Scientist: What is the target, and where is its site?

Colleague: It is a phosphoenolpyruvate-utilizing N-terminal domain-containing protein from Gammaproteobacteria, possibly just one domain of it. The site spans several helices and mixes hydrophobic and charged side chains.

Scientist: The target sequence is SAASNVFKRQVQAKSTLTVEEEQDRLRQAIDFTLLDLMTLTAKAEASGLDDMAAIFSGHHTLLDDPELLAAASELLQHEHCTAEYAWQQVLKEPSQQYQ

The starting design, an 84-residue minibinder, is EEEEEEEEEEEEEDLTIKYIKELEELEQGYLILLFIRPLIEQQIEEADEESKEELEAYQKNIKEKMKAYLKAIKRIIKILKKLK

Here is the predicted structure of the unmutated complex.
């Protein structure tokens, strides 16, 4: 299913880039995604799709969390993983205890 | 009769819980794809010609999946509203 396809991409965690390069990729992706979420929220509001707007706004708040960014950056440093992997791991943070 | 009503209420509650969990998974999957998309765009800009075609096919696949996620999310929201 769709979740399976995303996880196949995630399994290849080790990066051939430097930790600094991966951290730059992480910051850029977060910044770009925050702008996209603002646009998606505005479009949903303009279309009267309040439930969708609430989802996008919630995602914006989650992504704008400095603790989440710090956790992803720390994981990058510790494991030398890709930005994609680090983000996926910290996004699951509340449920990542005993899997 | 009364027993039948109770069973019907339990089935609706089970369906609601099922769809709420499915919605949460879809929302998380969509956010992951939103995050990955700019990384792929950067890779395409930096790719040599040999790699570029493969990356563009992957980008197209991601965009198609994002559309499917949004469609599924909208459908689940509609179902949840009817269960109320």
């Amino acid at each position: 299913s769709a979740a399976s396809n995303v996880f196949k991409r995630q399994v290849q965690a080790k990066s051939t880039l430097t930790v600094e390069e991966e951290q730059d990729r992480l910051r850029q992706a977060i910044d770009f995604t925050l702008l996209d979420l603002m646009t998606l929220t505005a479009k949903a509001e303009a279309s009267g799709l309040d439930d969708m707007a609430a989802i996008f706004s919630g995602h914006h708040t989650l992504l704008d969390d400095p603790e989440l960014l710090a956790a992803a950056s720390e994981l990058l440093q510790h494991e030398h993983c890709t930005a994609e992997y680090a983000w996926q791991q910290v996004l699951k943070e509340p449920s990542q205890q005993y899997q | 009769e009364e027993e039948e009503e109770e069973e019907e209420e339990e089935e609706e509650e089970d369906l609601t819980i099922k769809y709420i969990k499915e919605l949460e998974e879809l929302e998380q999957g969509y956010l992951i794809l939103l995050f990955i998309r700019p990384l792929i765009e950067q890779q395409i800009e930096e790719a040599d010609e040999e790699s570029k075609e493969e990356l563009e096919a992957y980008q197209k696949n991601i965009k198609e999946k994002m559309k499917a996620y949004l469609k599924a999310i909208k459908r689940i929201i509609k179902i949840l509203k009817k269960l109320k």

What kind of evidence do we have?

Colleague: Every structure and binding effect here is computed, and none is an experimental measurement.

Scientist: Take the binder edits Phe35→Arg, Pro38→Lys and Gln42→Met together. What happens?

Colleague: This mutant is predicted to weaken binding greatly. In the starting design, Phe35 nestles among the target's Leu26, Ala29, Ile30 and Trp87, Pro38 meets target Ala29 and Phe32, and Gln42 only grazes the surface. The mutant has no reliable placement. A charge in that hydrophobic patch is a plausible cause, though the edits aren't separated.

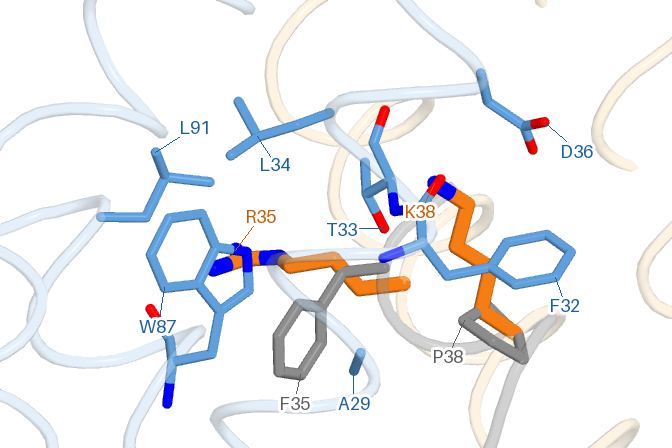
Phe35→Arg and Pro38→Lys, overlaid on the earlier pose near target Ala29, Phe32 and Trp87, with old side chains gray, new ones orange and target residues blue. Here and below, any dashes link polar atoms that lie close in one sampled model; a bond that most other predictions lack is treated as absent in the text.

Scientist: What about Leu39→Ile with Ile73→Phe?

Colleague: The pair is predicted to weaken binding sharply. Leu39 lies against the target's Arg25, Ala29 and Glu84, and Ile73 against its Met52. No convincing complex emerges afterward. Either the shifted branch at 39 or the bulky ring at 73 could spoil a close fit.

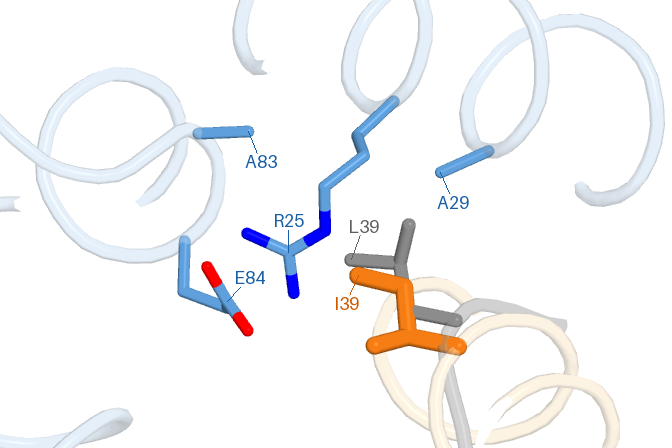
Leu39→Ile beside target Arg25, Ala29, Ala83 and Glu84.

Scientist: And Tyr58→Gln?

Colleague: Predicted binding is essentially unchanged. Neither side chain at this second-helix position touches the target consistently. Elsewhere, binder Gln42 gains a hydrogen bond to target Gln28, while Pro38 loses target Ala29. The starting design remains the running best.

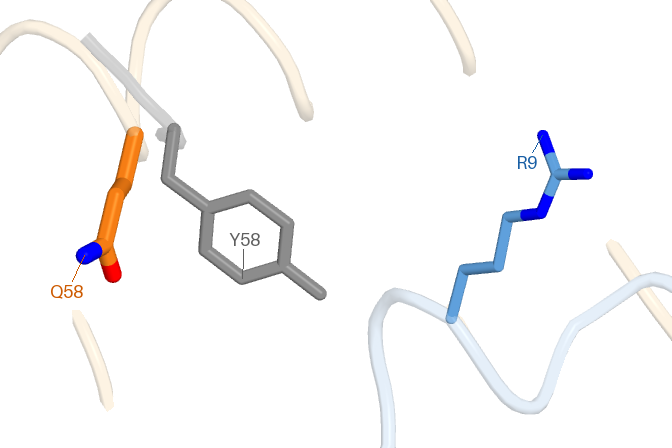
Tyr58→Gln with target Arg9.

Scientist: How do Ile32→Gln, Arg37→Lys and Pro38→Phe fare?

Colleague: They are predicted to weaken binding severely. The binder's Ile32 rests on target Gln88 and Leu91, its Arg37 forms a salt bridge with target Asp36, and Pro38 sits alongside. With all three replaced, the binder's position is uncertain. Making 32 polar may cost hydrophobic contact, but the other edits could matter too.

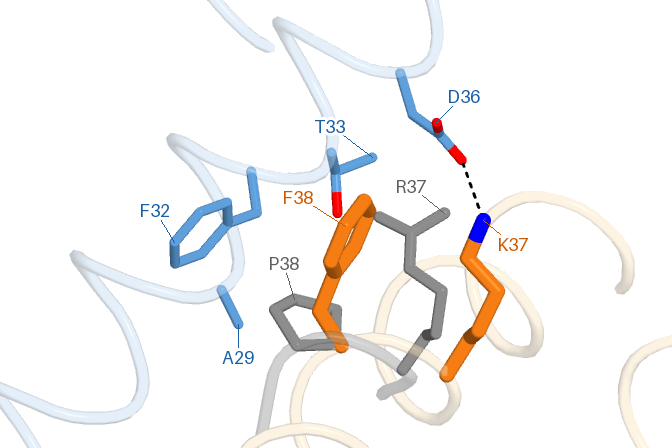
Pro38→Phe and Arg37→Lys near target Ala29, Phe32, Thr33 and Asp36.

Scientist: What does Ile32→Phe do alone?

Colleague: It leaves predicted binding about the same. The ring keeps the target's Gln88 and Leu91 and adds Trp87. However, binder Leu31 loses contact with target Leu91, and binder Gln28 loses its hydrogen bond to that residue's backbone. These changes may cancel, and the edit isn't kept.

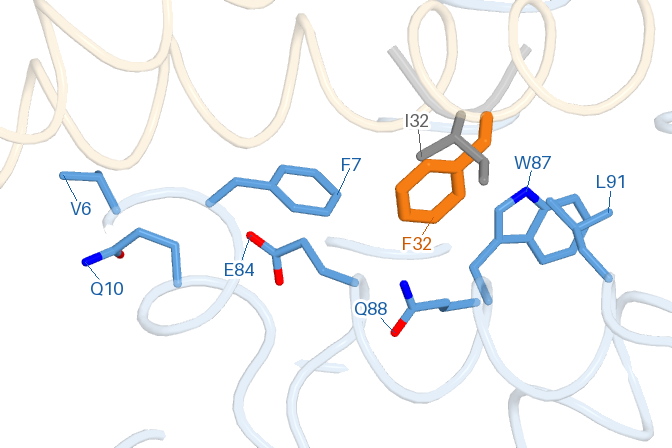
Ile32→Phe near target Trp87, Gln88 and Leu91.

Scientist: Suppose it is Ile32→Ser, with Lys81→Arg.

Colleague: That is predicted to weaken binding by a wide margin, with no dependable structure for the complex. Arginine could in principle preserve Lys81's salt bridge to target Asp51, whereas small, polar serine cannot cover target Leu91 as isoleucine does. Serine is therefore the likelier culprit, by inference.

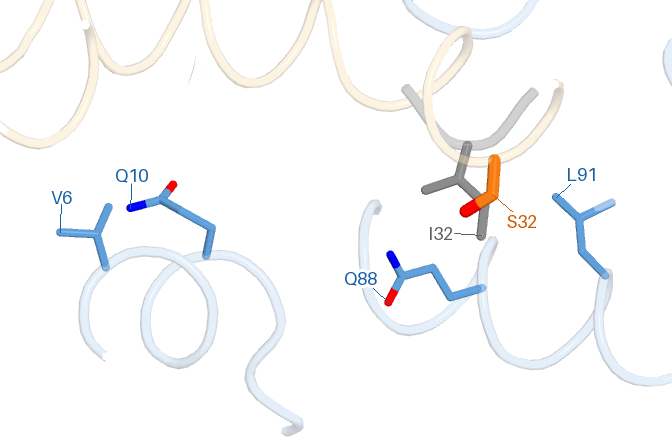
Ile32→Ser near target Gln88 and Leu91.

Scientist: And Gln43→His?

Colleague: This single edit is predicted to weaken binding greatly. Gln43 only brushes the target's Arg25, yet the mutant finds no credible placement. So light a contact doesn't explain so large an effect.

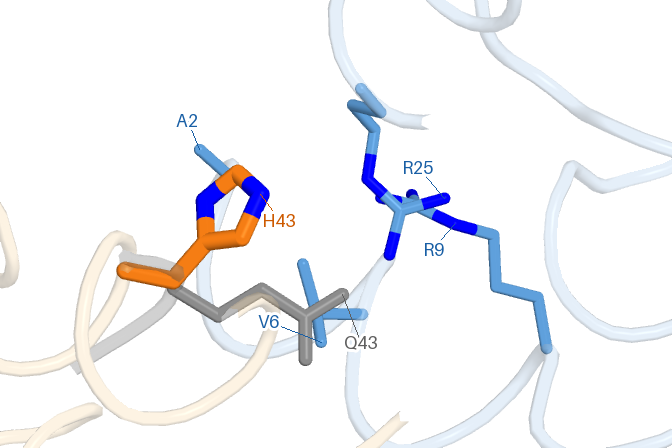
Gln43→His near target Val6, Arg9 and Arg25.

Scientist: What comes of Tyr30→Lys with Phe35→Leu?

Colleague: Together they are predicted to weaken binding drastically. Tyr30's ring lies against target Phe56, and Phe35 fills the patch by target Ile30 and Trp87. The new arrangement is too uncertain to read. Leucine keeps 35 hydrophobic, so the charge at 30 may be responsible, though leucine's shape could also be unsuitable.

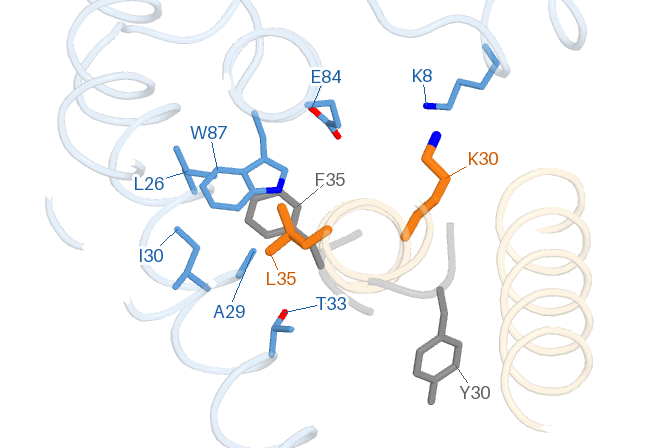
Phe35→Leu and Tyr30→Lys, with target Leu26, Ala29, Ile30 and Trp87.

Scientist: How about Lys65→Arg and Tyr69→Thr?

Colleague: They are predicted to weaken binding. Neither position has a persistent target contact before or after, so the interface offers no explanation. Threonine favors helices relatively poorly and might unsettle the binder's second helix.

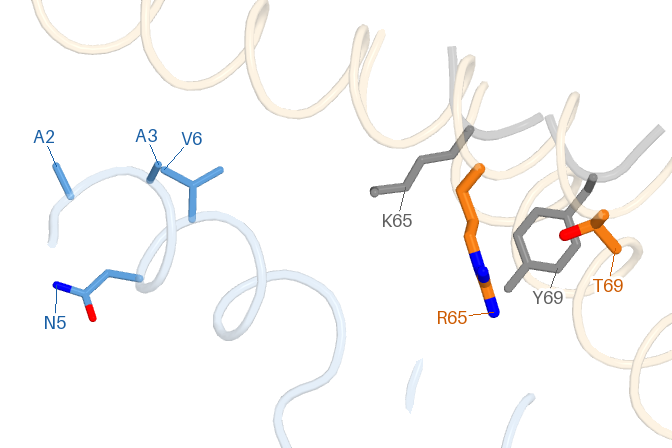
Lys65→Arg and Tyr69→Thr, with target Ala2, Ala3, Asn5 and Val6.

Scientist: What does Ile36→Phe do?

Colleague: It is predicted to strengthen binding, and this mutant becomes the running best. Isoleucine touches only the target's Glu84. Phenylalanine keeps that contact and reaches target Phe7 and Val11, although binder Ile32 loses target Gln88. The larger ring seems to bridge over to hydrophobic surface on another target helix.

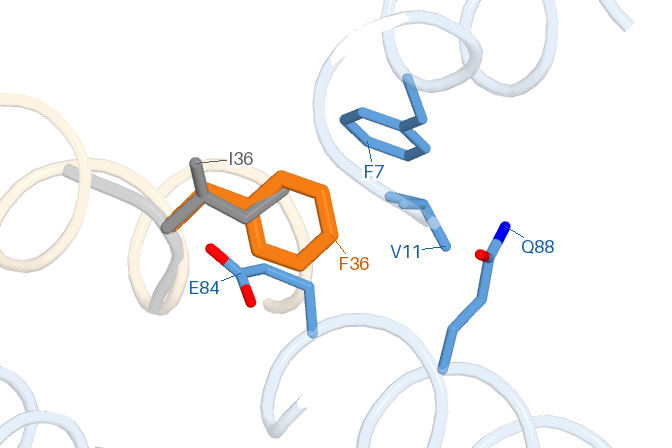
Ile36→Phe among target Phe7, Val11, Glu84 and Gln88.

Scientist: With Phe36 in place, what about Tyr30→Ile, Leu70→Phe and Lys81→His?

Colleague: The combination is predicted to weaken binding, so it is dropped. Position 30 moves from the target's Phe56 to its His59, and Phe70 adds target Met52 while keeping Phe56. His81 only skims target Asp51, where lysine made a salt bridge. Histidine is shorter and mostly neutral, so that loss may outweigh the added packing.

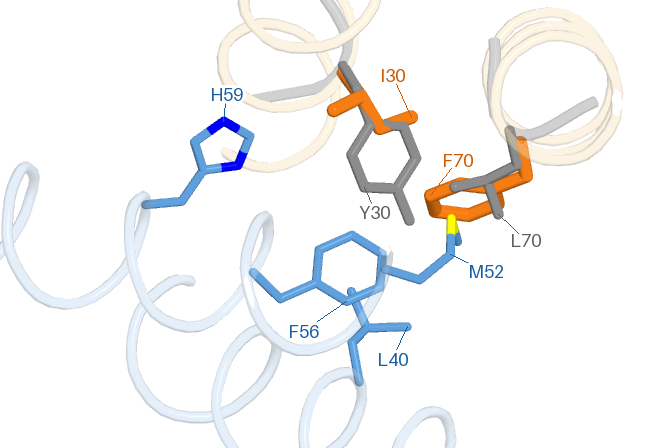
Leu70→Phe and Tyr30→Ile near target Met52, Phe56 and His59.

Scientist: And Arg37→Ile, Pro38→Arg and Gln43→Asp?

Colleague: These are predicted to strengthen binding, and all three enter the running best. Ile37 gives up the salt bridge to target Asp36, but Arg38 takes it over while retaining proline's contacts with target Ala29 and Phe32. Position 43 trades a hydrogen bond to target Gln10 for salt bridges with target Arg9 and Arg25 and contact with Val6.

Binder Gln42 also gains a hydrogen bond to the backbone of target Arg25, and binder Leu55 meets target Val6. Pairing an acid with two arginines plausibly offsets repulsion from the target's nearby Glu84, but no edit earns the credit alone.

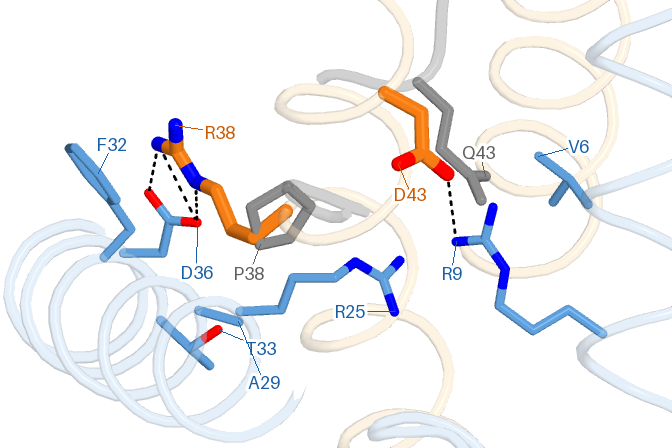
Pro38→Arg and Gln43→Asp near target Arg9, Arg25, Phe32 and Asp36.

Scientist: What happens with Leu34→Ala and Phe35→Val?

Colleague: This mutant is predicted to strengthen binding and takes over as the running best. Binder Leu34 touches the target's Thr33, Asp36, Leu37 and Leu40, whereas alanine makes just a backbone hydrogen bond to Thr33. Val35 keeps target Ile30 and Trp87, gives up Leu26 and Ala29, and adds Thr33.

Nearby, binder Glu27 shifts from target Ile55 to lie against His59 and Leu62, losing a backbone hydrogen bond, and Tyr30 moves from target Phe56 to His59. Perhaps two smaller side chains let the helix seat differently, in a way that suits this surface.

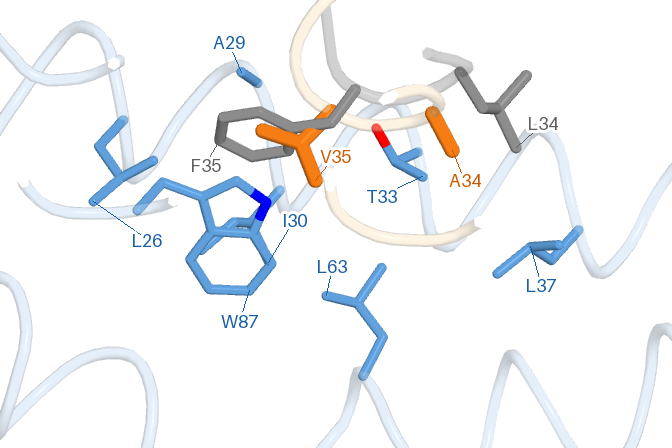
Phe35→Val and Leu34→Ala near target Ile30, Thr33, Leu37 and Trp87.

Scientist: On that design, what does Ile32→Pro do?

Colleague: It is predicted to weaken binding heavily. Isoleucine still rests on the target's Gln88 and Leu91, while the proline mutant has no trustworthy placement. Proline lacks the backbone NH needed for helical hydrogen bonding, so it may distort the helix in the middle of the interface.

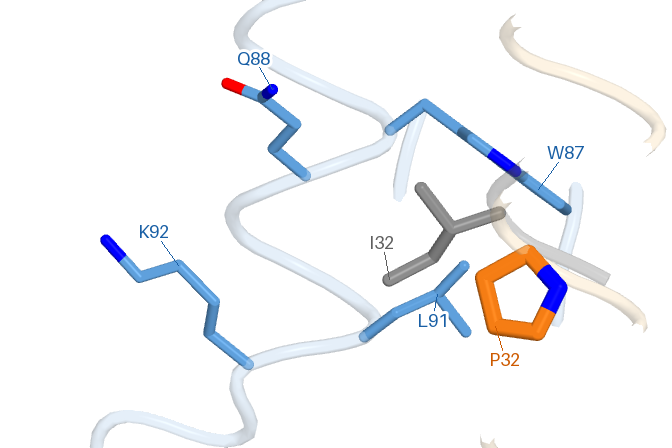
Ile32→Pro near target Trp87, Gln88, Leu91 and Lys92.

Scientist: And Ile32→Phe in this background?

Colleague: Here it is predicted to weaken binding. The ring keeps target Gln88 and Leu91 and adds Phe7 and Trp87, with a backbone hydrogen bond to the latter. But binder Leu31 loses its own backbone hydrogen bond to Trp87, and binder Phe36 loses contact with that tryptophan. Despite some gains elsewhere, rings one helical turn apart may compete for space, which could explain why the edit was neutral beside Ile36.

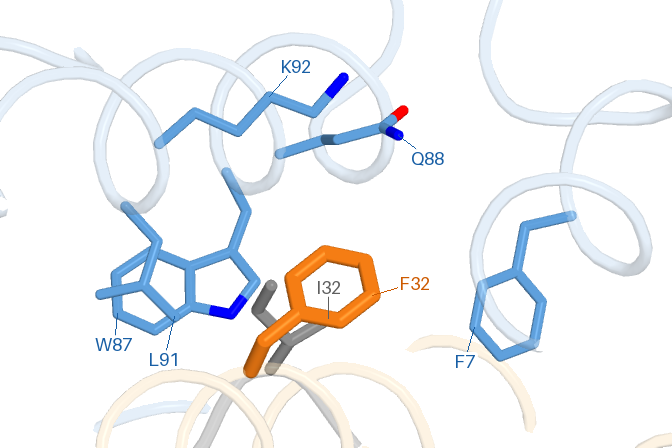
Ile32→Phe near target Phe7, Trp87, Gln88 and Leu91.

Scientist: What about Arg38→Ala with Glu41→Ser?

Colleague: Predicted binding hardly changes, and the running best stays. Ala38 still touches the target's Ala29 and Phe32 but loses the salt bridge to Asp36, and binder Gln42 loses its packing against target Arg25. Position 41 has no lasting contact either way. The salt bridge appears dispensable, unless the serine compensates.

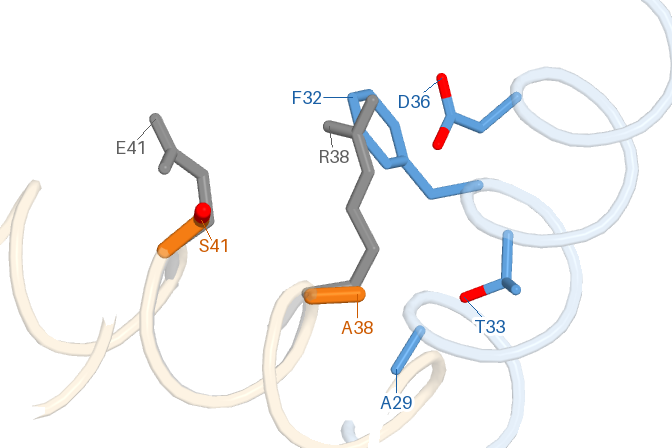
Arg38→Ala and Glu41→Ser near target Ala29, Phe32 and Asp36.

Scientist: And Leu31→Thr, Ile32→Thr and Tyr58→Leu?

Colleague: They are predicted to weaken binding greatly. Thr31 keeps target Leu63 but loses Leu62 and the backbone hydrogen bond to Trp87. Thr32 keeps target Leu91 but loses Gln88. Tyr58 by now lies against target Phe7 and Gln10, and leucine swaps Phe7 for Val6. Two small, polar threonines probably cover this hydrophobic stretch poorly, though the edit at 58 may contribute.

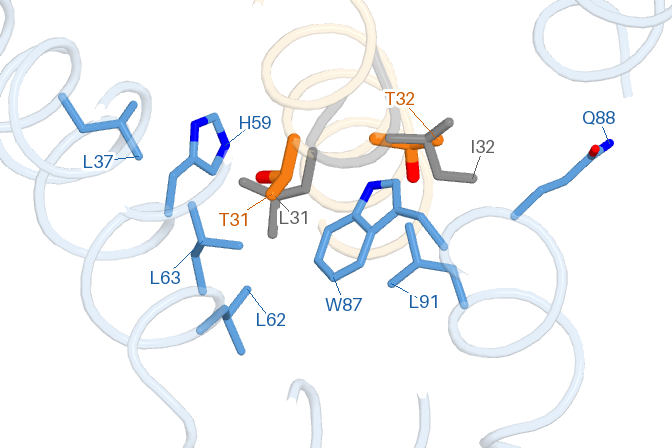
Leu31→Thr and Ile32→Thr near target Leu62, Leu63, Trp87 and Leu91.

Scientist: Which design comes out best overall?

Colleague: The one carrying Leu34→Ala, Phe35→Val, Ile36→Phe, Arg37→Ile, Pro38→Arg and Gln43→Asp. It is predicted to bind far more strongly than the starting design, with a confidently modelled interface.

Its sequence is EEEEEEEEEEEEEDLTIKYIKELEELEQGYLILAVFIRLIEQDIEEADEESKEELEAYQKNIKEKMKAYLKAIKRIIKILKKLK

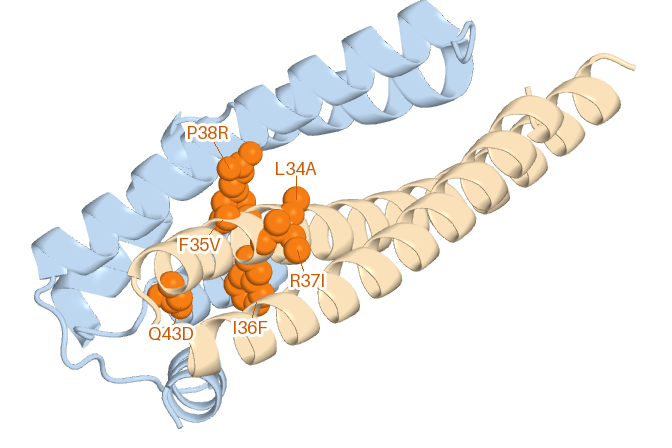
The final complex, with the target pale blue, the binder pale orange and side chains that differ from the start as orange spheres.

Scientist: So what does this target want from a binder?

Colleague: The predictions favor a hydrophobic center on the binder's first helix: Leu31 against target Leu62 and Leu63, Ile32 against Gln88 and Leu91, and Leu39 against Arg25 and Ala29. An aromatic ring suits 36, which ends up beside target Glu84 and Trp87, and small Ala34 and Val35 work as a pair.

At the edge, they favor the combination in which Asp43 faces the target's Arg9 and Arg25, while 38 accepts arginine or alanine. The second helix offers Tyr58 to target Phe7, hydrophobic residues at 70, 73 and 77 to target Met52, Ile55 and Phe56, and Lys81 to target Asp51.

The predictions disfavor proline at 32, rings at both 32 and 36, and histidine at 43. Polar replacements at 31 and 32 and charges at 30 or 35 also look unfavorable, though those appear only alongside other edits.